# A nanobody interface with a YCII-related domain-containing protein

The target is a YCII-related domain-containing protein from Bacillota.

Target sequence: MILYAAILKTIDPKKDAEILDVHKAYLQKYIDEGKIFAKGPFTDHSGGLVIYKVDSYEEAKKLAENDPAVLEKSRTLTLKEWRSNIE

Starting nanobody (VHH), numbered sequentially along the chain: ELQLVESGGGLVQAGGSLTVSCAASGDVKRIFLTGWSRQAPGKERELVAEIFGNGSADYADTVKGRFTISRDNAKNTLYLQMNSLKPEDTAMYYCAADAATSSGNYYKHWGQGTQVTVSG

Backbone model:
């Protein structure tokens, strides 16, 4: 299965804390729409991972770049297309 | 507090065009996603179009190629240009904007709606 890994690195912890609820609500919307396969914070508190299940890199990029944490620059985004062994 | 007011609805013939508007006022600084939904009598409300914080848009398949969502940030106004209207587009059109919530409906703020009726 082709999935899209959005690796989020926290670079502004104060701003991140201010918008965390908006960030979580954004992700929940796309969980509810079936477009997020999995998400969660890294245990070292460096940021988080969001795995998008969408039909193209372009769709994943649109969703990931419009995450409030990315738009407000509290986190940086690295987006990778991932050929997973998940069926 | 954030307030949303729709306008521009009306009666239009099939094949015609109409633009509806949504004026936002109050606490507008934290809007990251806005959109239009519609509800026809006896049906559930359906999402029609969304515009993201960076200006990109998504559309329901039923309106792709016919409807265009846009935003004027100077006026805090969201638009939906509707072309090639069909009787099936008859509905109350609602604008919505995000507010932080960890569950359920992402859109917390809704306008009261504007009626679009397509005849013929």
């Amino acid at each position: 299965m082709i999935l899209y890994a959005a690796i989020l690195k926290t670079i502004d912890p104060k701003k991140d804390a201010e918008i965390l609820d908006v960030h979580k609500a954004y992700l929940q919307k796309y969980i509810d729409e079936g477009k997020i396969f999995a998400k969660g914070p890294f245990t070292d508190h460096s940021g988080g991972l969001v795995i998008y299940k969408v039909d193209s890199y372009e769709e994943a990029k649109k969703l990931a770049e419009n995450d409030p944490a990315v738009l407000e620059k509290s986190r940086t985004l690295t987006l990778k297309e991932w050929r997973s062994n998940i069926e | 507090e954030l307030q949303l007011v729709e306008s521009g609805g009306g009666l239009v013939q099939a094949g015609g065009s109409l633009t509806v508007s949504c004026a936002a006022s109050g606490d507008v600084k934290r809007i990251f996603l806005t959109g239009w939904s519609r509800q026809a009598p006896g049906k559930e409300r359906e999402l029609v179009a969304e515009i993201f914080g960076n200006g990109s848009a998504d559309y329901a398949d039923t309106v792709k190629g016919r409807f265009t969502i846009s935003r004027d940030n100077a006026k805090n106004t969201l638009y939906l240009q509707m072309n090639s209207l069909k009787p099936e587009d008859t509905a109350m059109y609602y604008c919505a904007a995000d507010a932080a919530t960890s569950s359920g409906n992402y859109y917390k703020h809704w306008g009261q709606g504007t009626q679009v009726t397509v005849s013929g």

All structures and binding outcomes here are computed predictions, and none has been measured experimentally.

## CDR1 and CDR2

Mutating binder Val28 to Ile, in CDR1, lowers predicted affinity. Neither side chain keeps a steady contact with the target. Elsewhere, binder Arg30 gains a salt bridge with target Glu72, while binder Tyr106 stops packing against target Tyr26. The extra carbon may act indirectly by adjusting the loop, but no direct contact explains the result. Val28 stays.

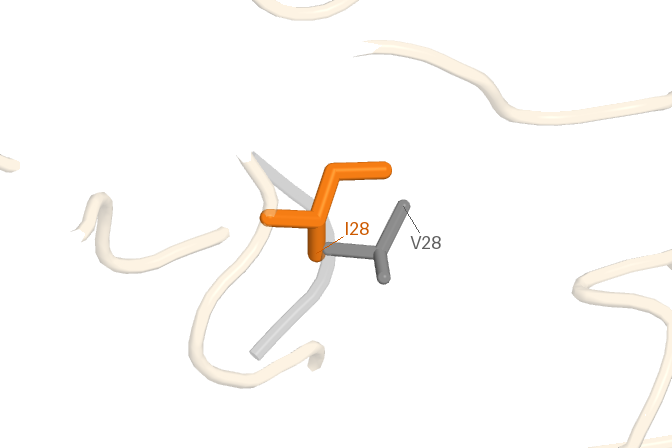
Val28 to Ile, with the old binder laid onto the new pose, shows the old side chain in gray and the new one in orange, while target residues, blue in the close-ups, are too distant to be drawn here. Dashes in these pictures mark polar contacts in a single prediction; a bond that most other predictions lack is treated as absent in the text.

The CDR2 mutant Gly53 to Ser is predicted to bind far worse than the starting design. The glycine backbone forms a hydrogen bond with Asn66, on a target helix, whereas the serine mutant cannot be placed on the target with confidence. Glycine can adopt backbone angles that are unfavorable for other residues, so even a small side chain may disturb the loop shape that presents this bond. The mutation is dropped.

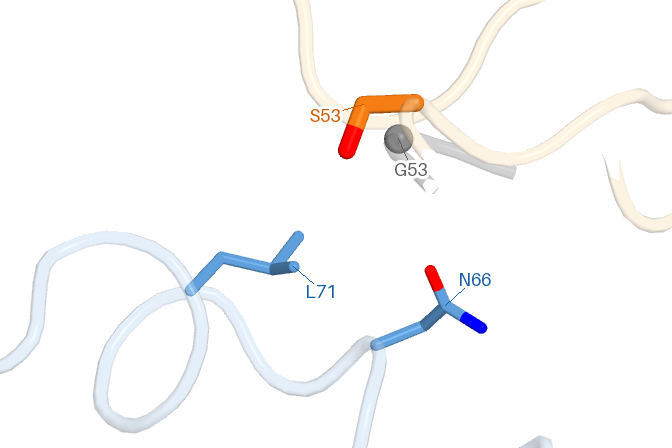
Binder Gly53 to Ser is shown with target Asn66 and Leu71.

Predicted affinity also falls sharply on changing binder Phe52 to Gly. The phenyl ring lies against target Lys62, Leu63 and Asn66, while glycine only grazes Asn66. Nearby, binder Asn54 loses a hydrogen bond to that same asparagine. Removing the ring probably leaves this helical surface uncovered and loosens the polar contacts next to it. Phe52 is retained.

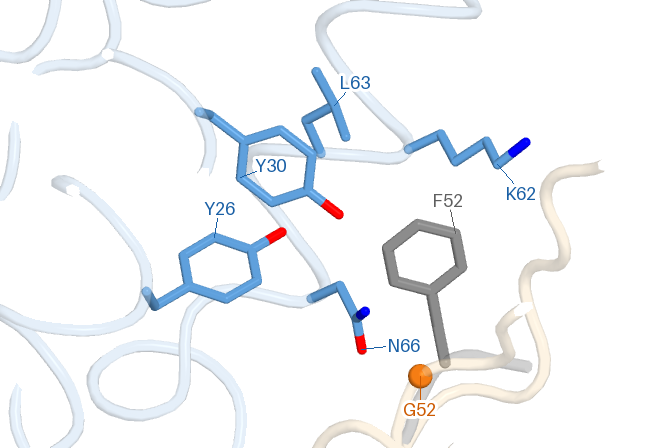
Binder Phe52 to Gly is shown with target Tyr26, Tyr30, Lys62, Leu63 and Asn66.

## The surface around target Asp21 and Val22

The CDR3 mutant Ala100 to Asn outperforms the starting design in silico. Alanine packs against target Asp21. Asparagine makes only a glancing contact with target Ala25, and its neighbor, binder Thr101, takes over the packing against Asp21. A polar side chain may suit the surroundings of an aspartate better than a methyl group does, but no new hydrogen bond appears, so the benefit may instead come from a small rearrangement of CDR3. This mutant becomes the best design so far.

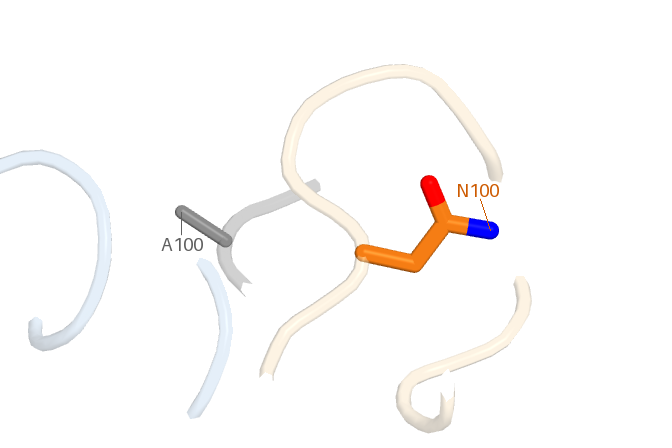
Ala100 to Asn is shown with the old binder laid onto the new pose and no target residue near enough to draw.

With Asn100 in place, mutating binder Phe32 to Tyr leaves predicted affinity about the same. Both rings rest against target Val22, Pro68 and Glu72, and tyrosine adds a hydrogen bond to Glu72. A hydroxyl and a carboxylate must each give up bonds to water in order to pair, which may be why the added bond brings no clear gain. The design keeps Phe32.

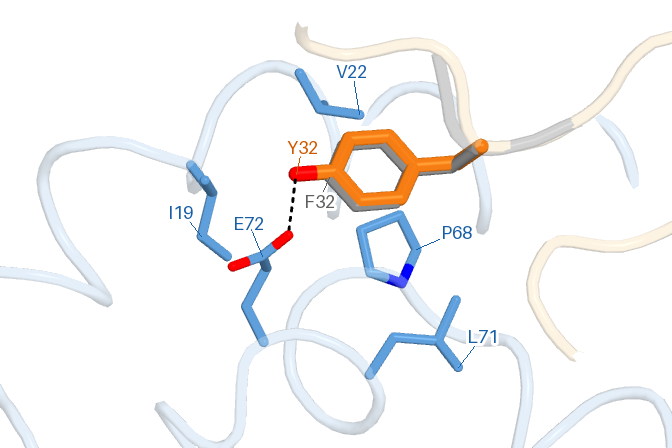
Binder Phe32 to Tyr is shown with target Ile19, Val22, Pro68, Leu71 and Glu72.

## CDR2 beside target Asn66

The binder mutant Gly53 to Lys is predicted to bind worse than the best design so far. Lysine reaches along target Leu71 and forms a salt bridge with target Glu72, and binder Phe52 picks up packing against target Tyr26 and Tyr30. However, the backbone hydrogen bond from position 53 to target Asn66 is gone. The new contacts, although chemically well matched, apparently do not make up for that bond or for the loop geometry that glycine allows. Lysine is not kept.

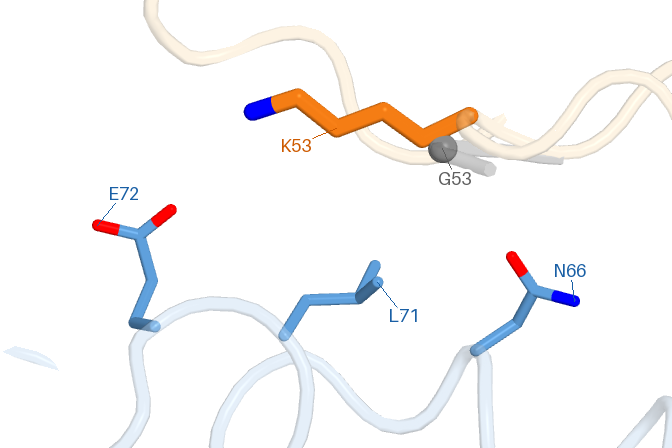
Binder Gly53 to Lys is shown with target Asn66, Leu71 and Glu72.

A large fall in predicted affinity follows the mutation of binder Ser56 to Asn. Serine makes only light contact with target Lys62 and Asn66, yet the mutant has no reliably modelled binding mode. Such slight contacts do not account for so large an effect. One possibility is that the bulkier amide does not fit where CDR2 approaches the helix. Ser56 remains.

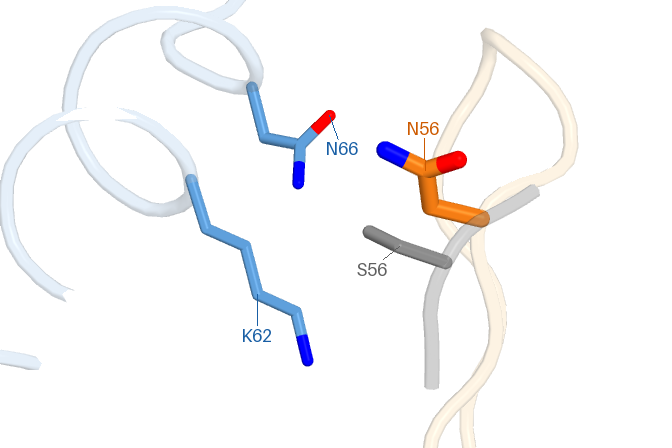
Binder Ser56 to Asn is shown with target Lys62 and Asn66.

Changing binder Gly53 to Ile gives a mutant that underperforms in silico. Isoleucine merely brushes target Asn66 and Leu71, and the backbone hydrogen bond made by glycine is lost. Binder Asn54 also loses its own backbone hydrogen bond and its packing with Asn66. In CDR1, binder Arg30 gains packing and a salt bridge with target Glu72, and binder Phe32 reaches target Ile19. These gains seem to count for less than the close fit of CDR2 around Asn66, and the mutation is set aside.

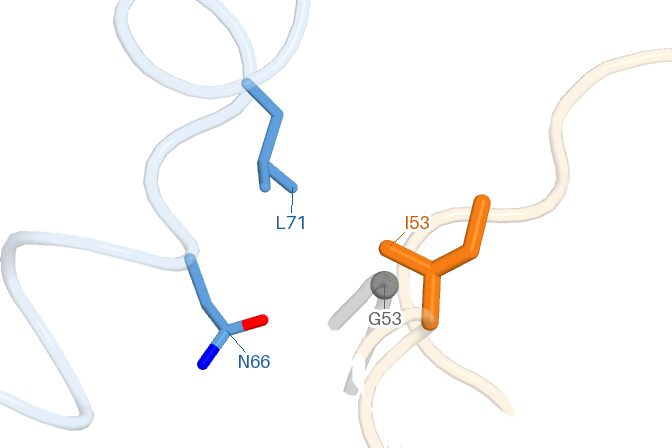
Binder Gly53 to Ile is shown with target Asn66 and Leu71.

## CDR3 and CDR2 along the target helices

Binder Tyr107 to Ala, in CDR3, lowers predicted affinity greatly. Neither residue is in steady contact with the target, but the nanobody shifts its pose. Binder Phe32 comes away from target Val22, Pro68 and Glu72. Binder Arg30 now packs against Val22 and pairs with the charge of Glu72, and binder Glu50 gains a hydrogen bond to target Tyr30. The large ring of Tyr107 plausibly supports the binding loops from within the nanobody, which would let it matter without touching the target. It is left in place.

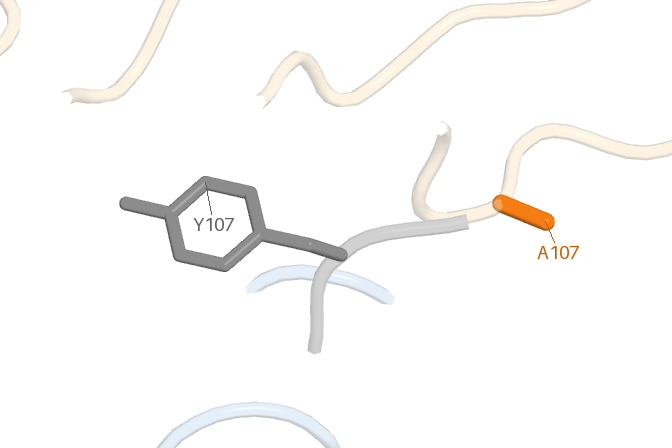
Tyr107 to Ala is shown with the old binder laid onto the new pose and no target residue within drawing range.

The binder mutant Phe52 to Gln performs about as well in silico as the best design so far. Glutamine gives up the ring's packing against target Lys62 and Leu63, but still lies against target Asn66 and adds a hydrogen bond to target Tyr30. Unlike glycine, it is long enough to reach into this partly polar site, and its hydrogen bond may compensate for the lost nonpolar contact. With no clear gain, Phe52 stays.

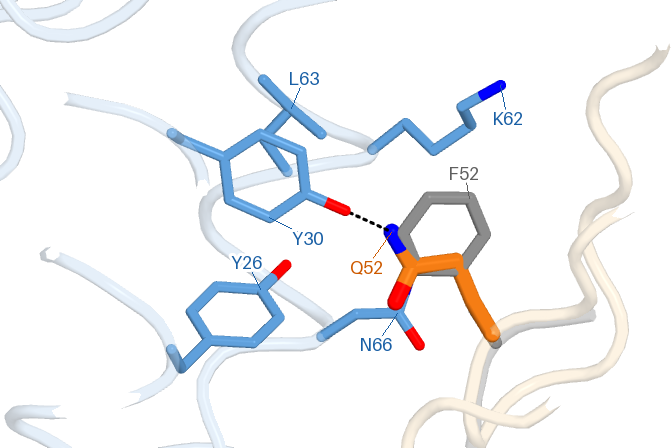
Binder Phe52 to Gln is shown with target Tyr26, Tyr30, Lys62, Leu63 and Asn66.

Predicted affinity rises with the CDR2 mutation Ala57 to Thr. Position 57 makes the same backbone hydrogen bond to target Lys62 before and after. The differences lie in its neighbors: binder Ser56 gains a hydrogen bond to target Asn66, and binder Phe52 gains packing against target Tyr30. Threonine is β-branched and favors an extended backbone, so it may steady this stretch of CDR2 against the helix. Thr57 is carried forward with Asn100.

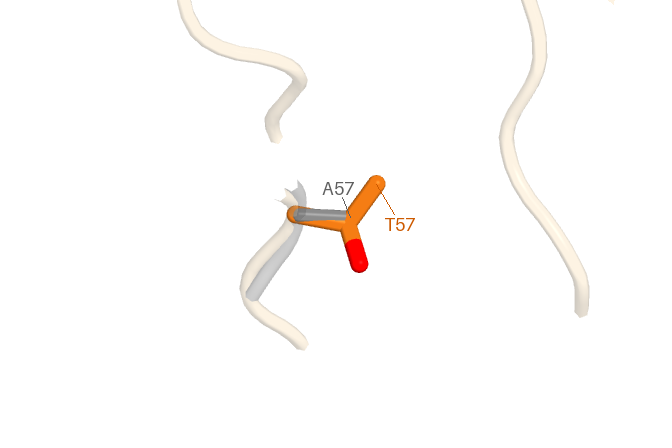
Binder Ala57 to Thr is shown with no target residue close enough to be drawn.

On this new background, the mutant Gly53 to Gln is predicted to bind far worse. The parent has the backbone hydrogen bond from binder Gly53 to target Asn66, while the mutant's placement is too uncertain for contacts to be assigned. A flexible polar side chain does not appear to replace what glycine offers, which is consistent with a constraint on the backbone. The mutation is discarded.

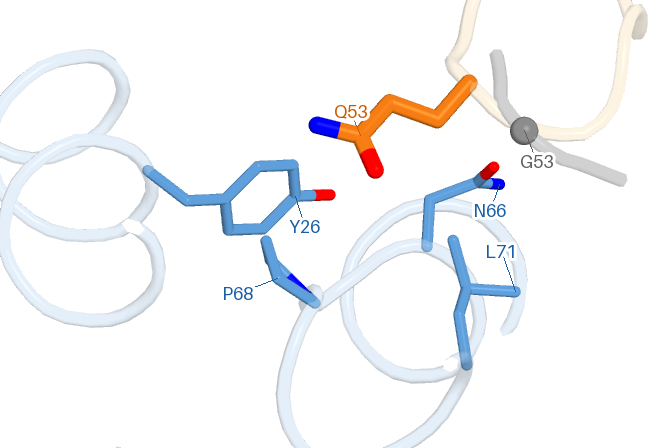
Binder Gly53 to Gln is shown with target Tyr26, Asn66, Pro68 and Leu71.

The CDR3 mutant Tyr106 to Leu underperforms by a wide margin in silico. Tyrosine lies across target Ala25, Tyr26 and Lys29, which share one face of a helix, and with leucine no dependable complex is modelled. Leucine is hydrophobic, but it is shorter and has neither a flat ring nor a hydroxyl. This suggests that the site needs the reach and shape of tyrosine as well as nonpolar surface. Tyr106 is kept.

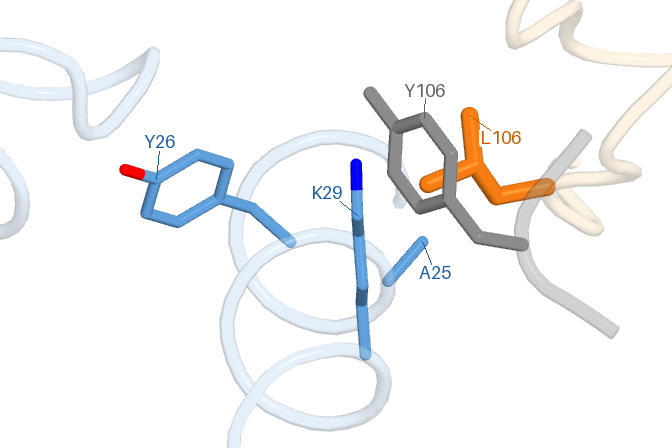
Binder Tyr106 to Leu is shown with target Ala25, Tyr26 and Lys29.

At the adjacent binder position, Asn105 to Gly raises predicted affinity. Asparagine has no lasting contact with the target, and glycine only skims target Ala25, but the pose shifts. Binder Phe32 leaves target Pro68 and Glu72 and settles against target Ala25, Tyr26 and Lys29, while staying in contact with Val22. Binder Glu50 loses its salt bridge with target Lys29, which in the new pose pairs with binder Asp98.

Removing the side chain may give CDR3 the room or flexibility to let the nanobody sit differently on this helix. There, a methyl group, an aromatic ring and the aliphatic stem of a lysine are all suitable partners for Phe32. The best design so far now carries Thr57, Asn100 and Gly105.

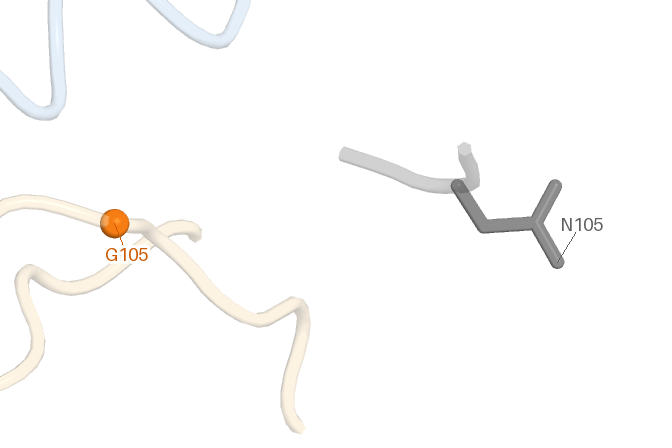
Asn105 to Gly is shown with the old binder laid onto the new pose and no target residue near enough to appear.

## The three loops in the shifted interface

Gly53 to Gln, repeated in the binder that carries Gly105, causes a steep fall in predicted affinity. Glycine still makes its backbone hydrogen bond to target Asn66 in the shifted pose, and the glutamine mutant again cannot be positioned reliably. The preference for glycine thus seems to survive the rearrangement elsewhere in the interface, and Gly53 stays.

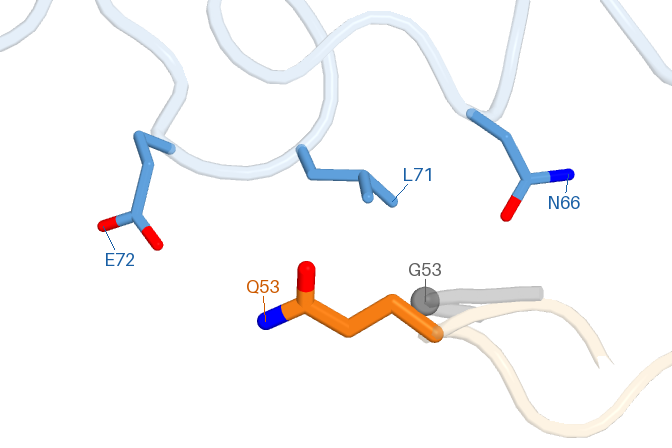
Binder Gly53 to Gln is shown with target Asn66, Leu71 and Glu72.

The CDR1 mutant Phe32 to Met is predicted to bind much worse than the best design so far. Phenylalanine covers target Val22, Ala25, Tyr26 and Lys29, whereas methionine holds no steady contact with the target. Binder Leu33 also loses its packing against target Lys29. Since tyrosine is tolerated here in the earlier pose, the likely requirement is a broad, rigid aromatic ring, which a flexible thioether chain cannot supply. Methionine is not adopted.

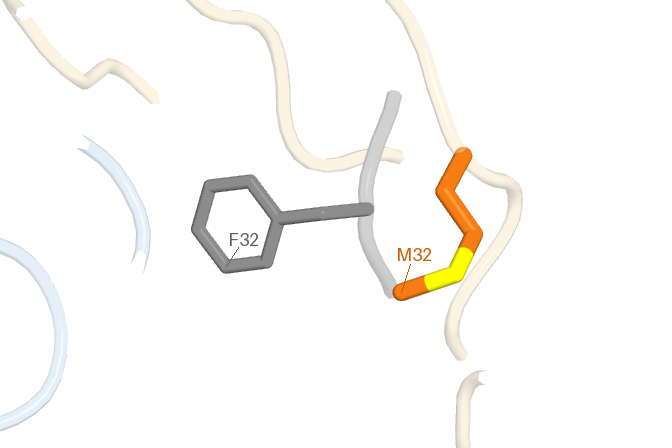
Phe32 to Met is shown with the old binder laid onto the new pose and no target residue close enough to draw.

Mutating binder Thr101 to Phe lowers predicted affinity by a large margin. Threonine touches target Asp21 only lightly, while the new ring packs against target Val22. Binder Phe32 leaves target Ala25, Tyr26 and Lys29 and returns to Pro68 and Glu72, and the salt bridge between binder Glu50 and target Lys29 reappears. This reverses the contact changes that came with Gly105, perhaps because the added ring competes with Phe32 for space near Val22. Thr101 is retained.

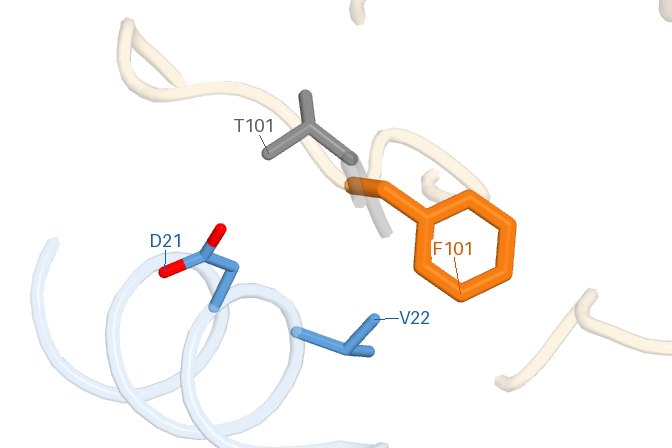
Thr101 to Phe is shown with target Asp21 and Val22, the old binder having been laid onto the new pose.

In silico, the binder mutant Gly53 to Thr underperforms severely. In place of a complex with the glycine backbone bonded to target Asn66, the prediction yields no trustworthy arrangement. Ser, Lys, Ile, Gln and Thr all fare worse than glycine despite their differences in size and polarity, which points to backbone geometry more than to any one side-chain property. The mutation is not carried forward.

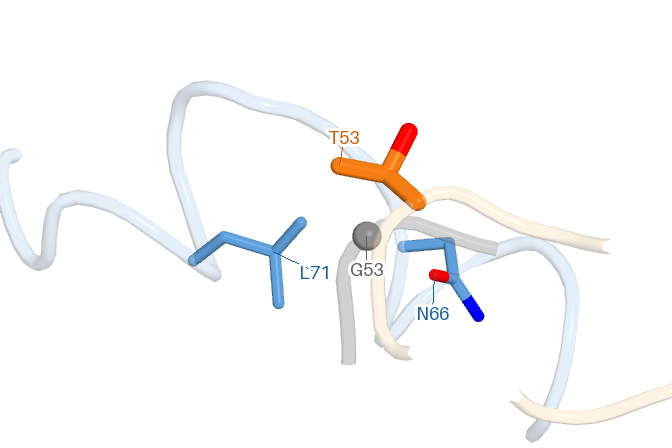
Binder Gly53 to Thr is shown with target Asn66 and Leu71.

With the mutation Phe52 to Ile, the nanobody is predicted to bind far worse. The phenyl ring sits against target Lys62, Leu63 and Asn66, and the isoleucine mutant has no well-defined placement. Glutamine is tolerated at this position on an earlier background and glycine is not, so reach and shape may matter more than hydrophobicity. Isoleucine branches close to the backbone and extends less far than either phenylalanine or glutamine. Phe52 remains.

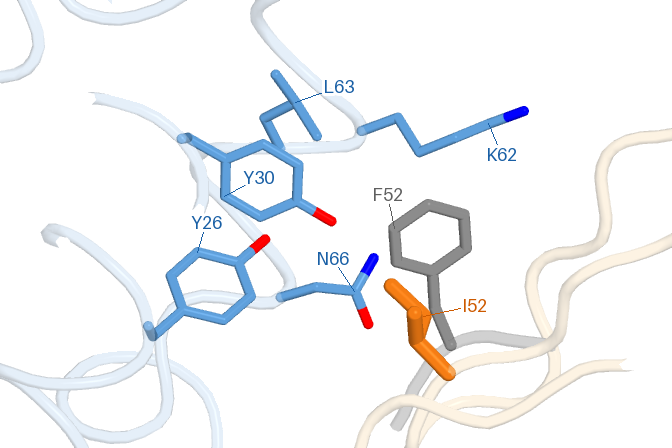
Phe52 to Ile is shown with target Tyr26, Tyr30, Lys62, Leu63 and Asn66, the mutant having been laid onto the earlier design's pose.

## The interface as a whole

The best design overall combines Ala57 to Thr, Ala100 to Asn and Asn105 to Gly. It is predicted to bind far better than the starting nanobody, and its interface is modelled with confidence.

Final sequence: ELQLVESGGGLVQAGGSLTVSCAASGDVKRIFLTGWSRQAPGKERELVAEIFGNGSTDYADTVKGRFTISRDNAKNTLYLQMNSLKPEDTAMYYCAADANTSSGGYYKHWGQGTQVTVSG

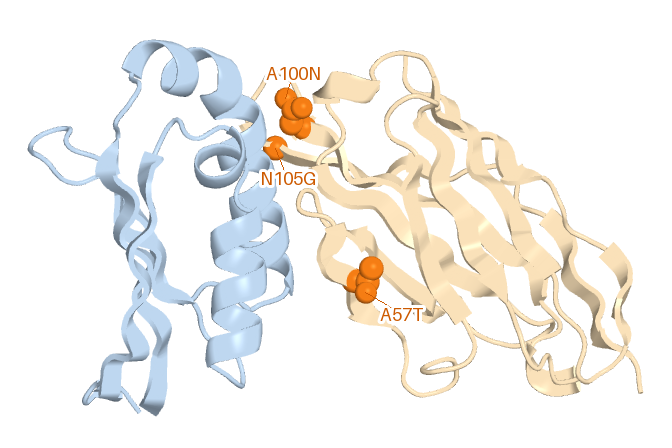
The whole final complex is shown with the target in pale blue, the binder in pale orange and the side chains that differ from the start as orange spheres.

The predictions favor a binder that engages two helical surfaces of this target. Around target Lys62, Leu63 and Asn66, they favor a closely fitted CDR2 that makes good use of its backbone. Binder Gly53, Asn54 and Ser56 form hydrogen bonds with Asn66, while Lys62 meets the backbone of binder Thr57 and the negative charge of binder Asp58. Among the residues tried, position 53 does best with glycine, position 56 with the small serine and position 57 with threonine. Position 52 appears to need a side chain with reach, either phenylalanine for packing or, in the earlier pose at least, glutamine with its hydrogen bond.

On the surface running from target Asp21 to Asp32, the predictions favor aromatic rings at binder positions 32 and 106. Phe32 covers target Val22, Ala25, Tyr26 and Lys29, and Tyr106 lies against target Ala25, Gln28, Lys29 and Asp32. Target Lys29 is central, since it also packs against binder Leu33 and forms a salt bridge with binder Asp98. Binder Lys108 places a like charge near it, with an effect that is untested. In CDR3, the preferred residues are Asn100, which ends up against target Asp21 and Val22, the compact Thr101, the flexible Gly105 and Tyr107, which probably supports the loops.

The changes to avoid, according to the predictions, are adding a side chain at binder position 53, enlarging Ser56 or Thr101, replacing the rings at positions 32, 106 and 107 with nonaromatic side chains, and placing glycine or isoleucine at position 52. A new salt bridge or hydrogen bond to target Glu72 never accompanies an improvement. The gains in predicted affinity come instead from mutations that add little direct contact and appear to help other binder residues settle against the helices.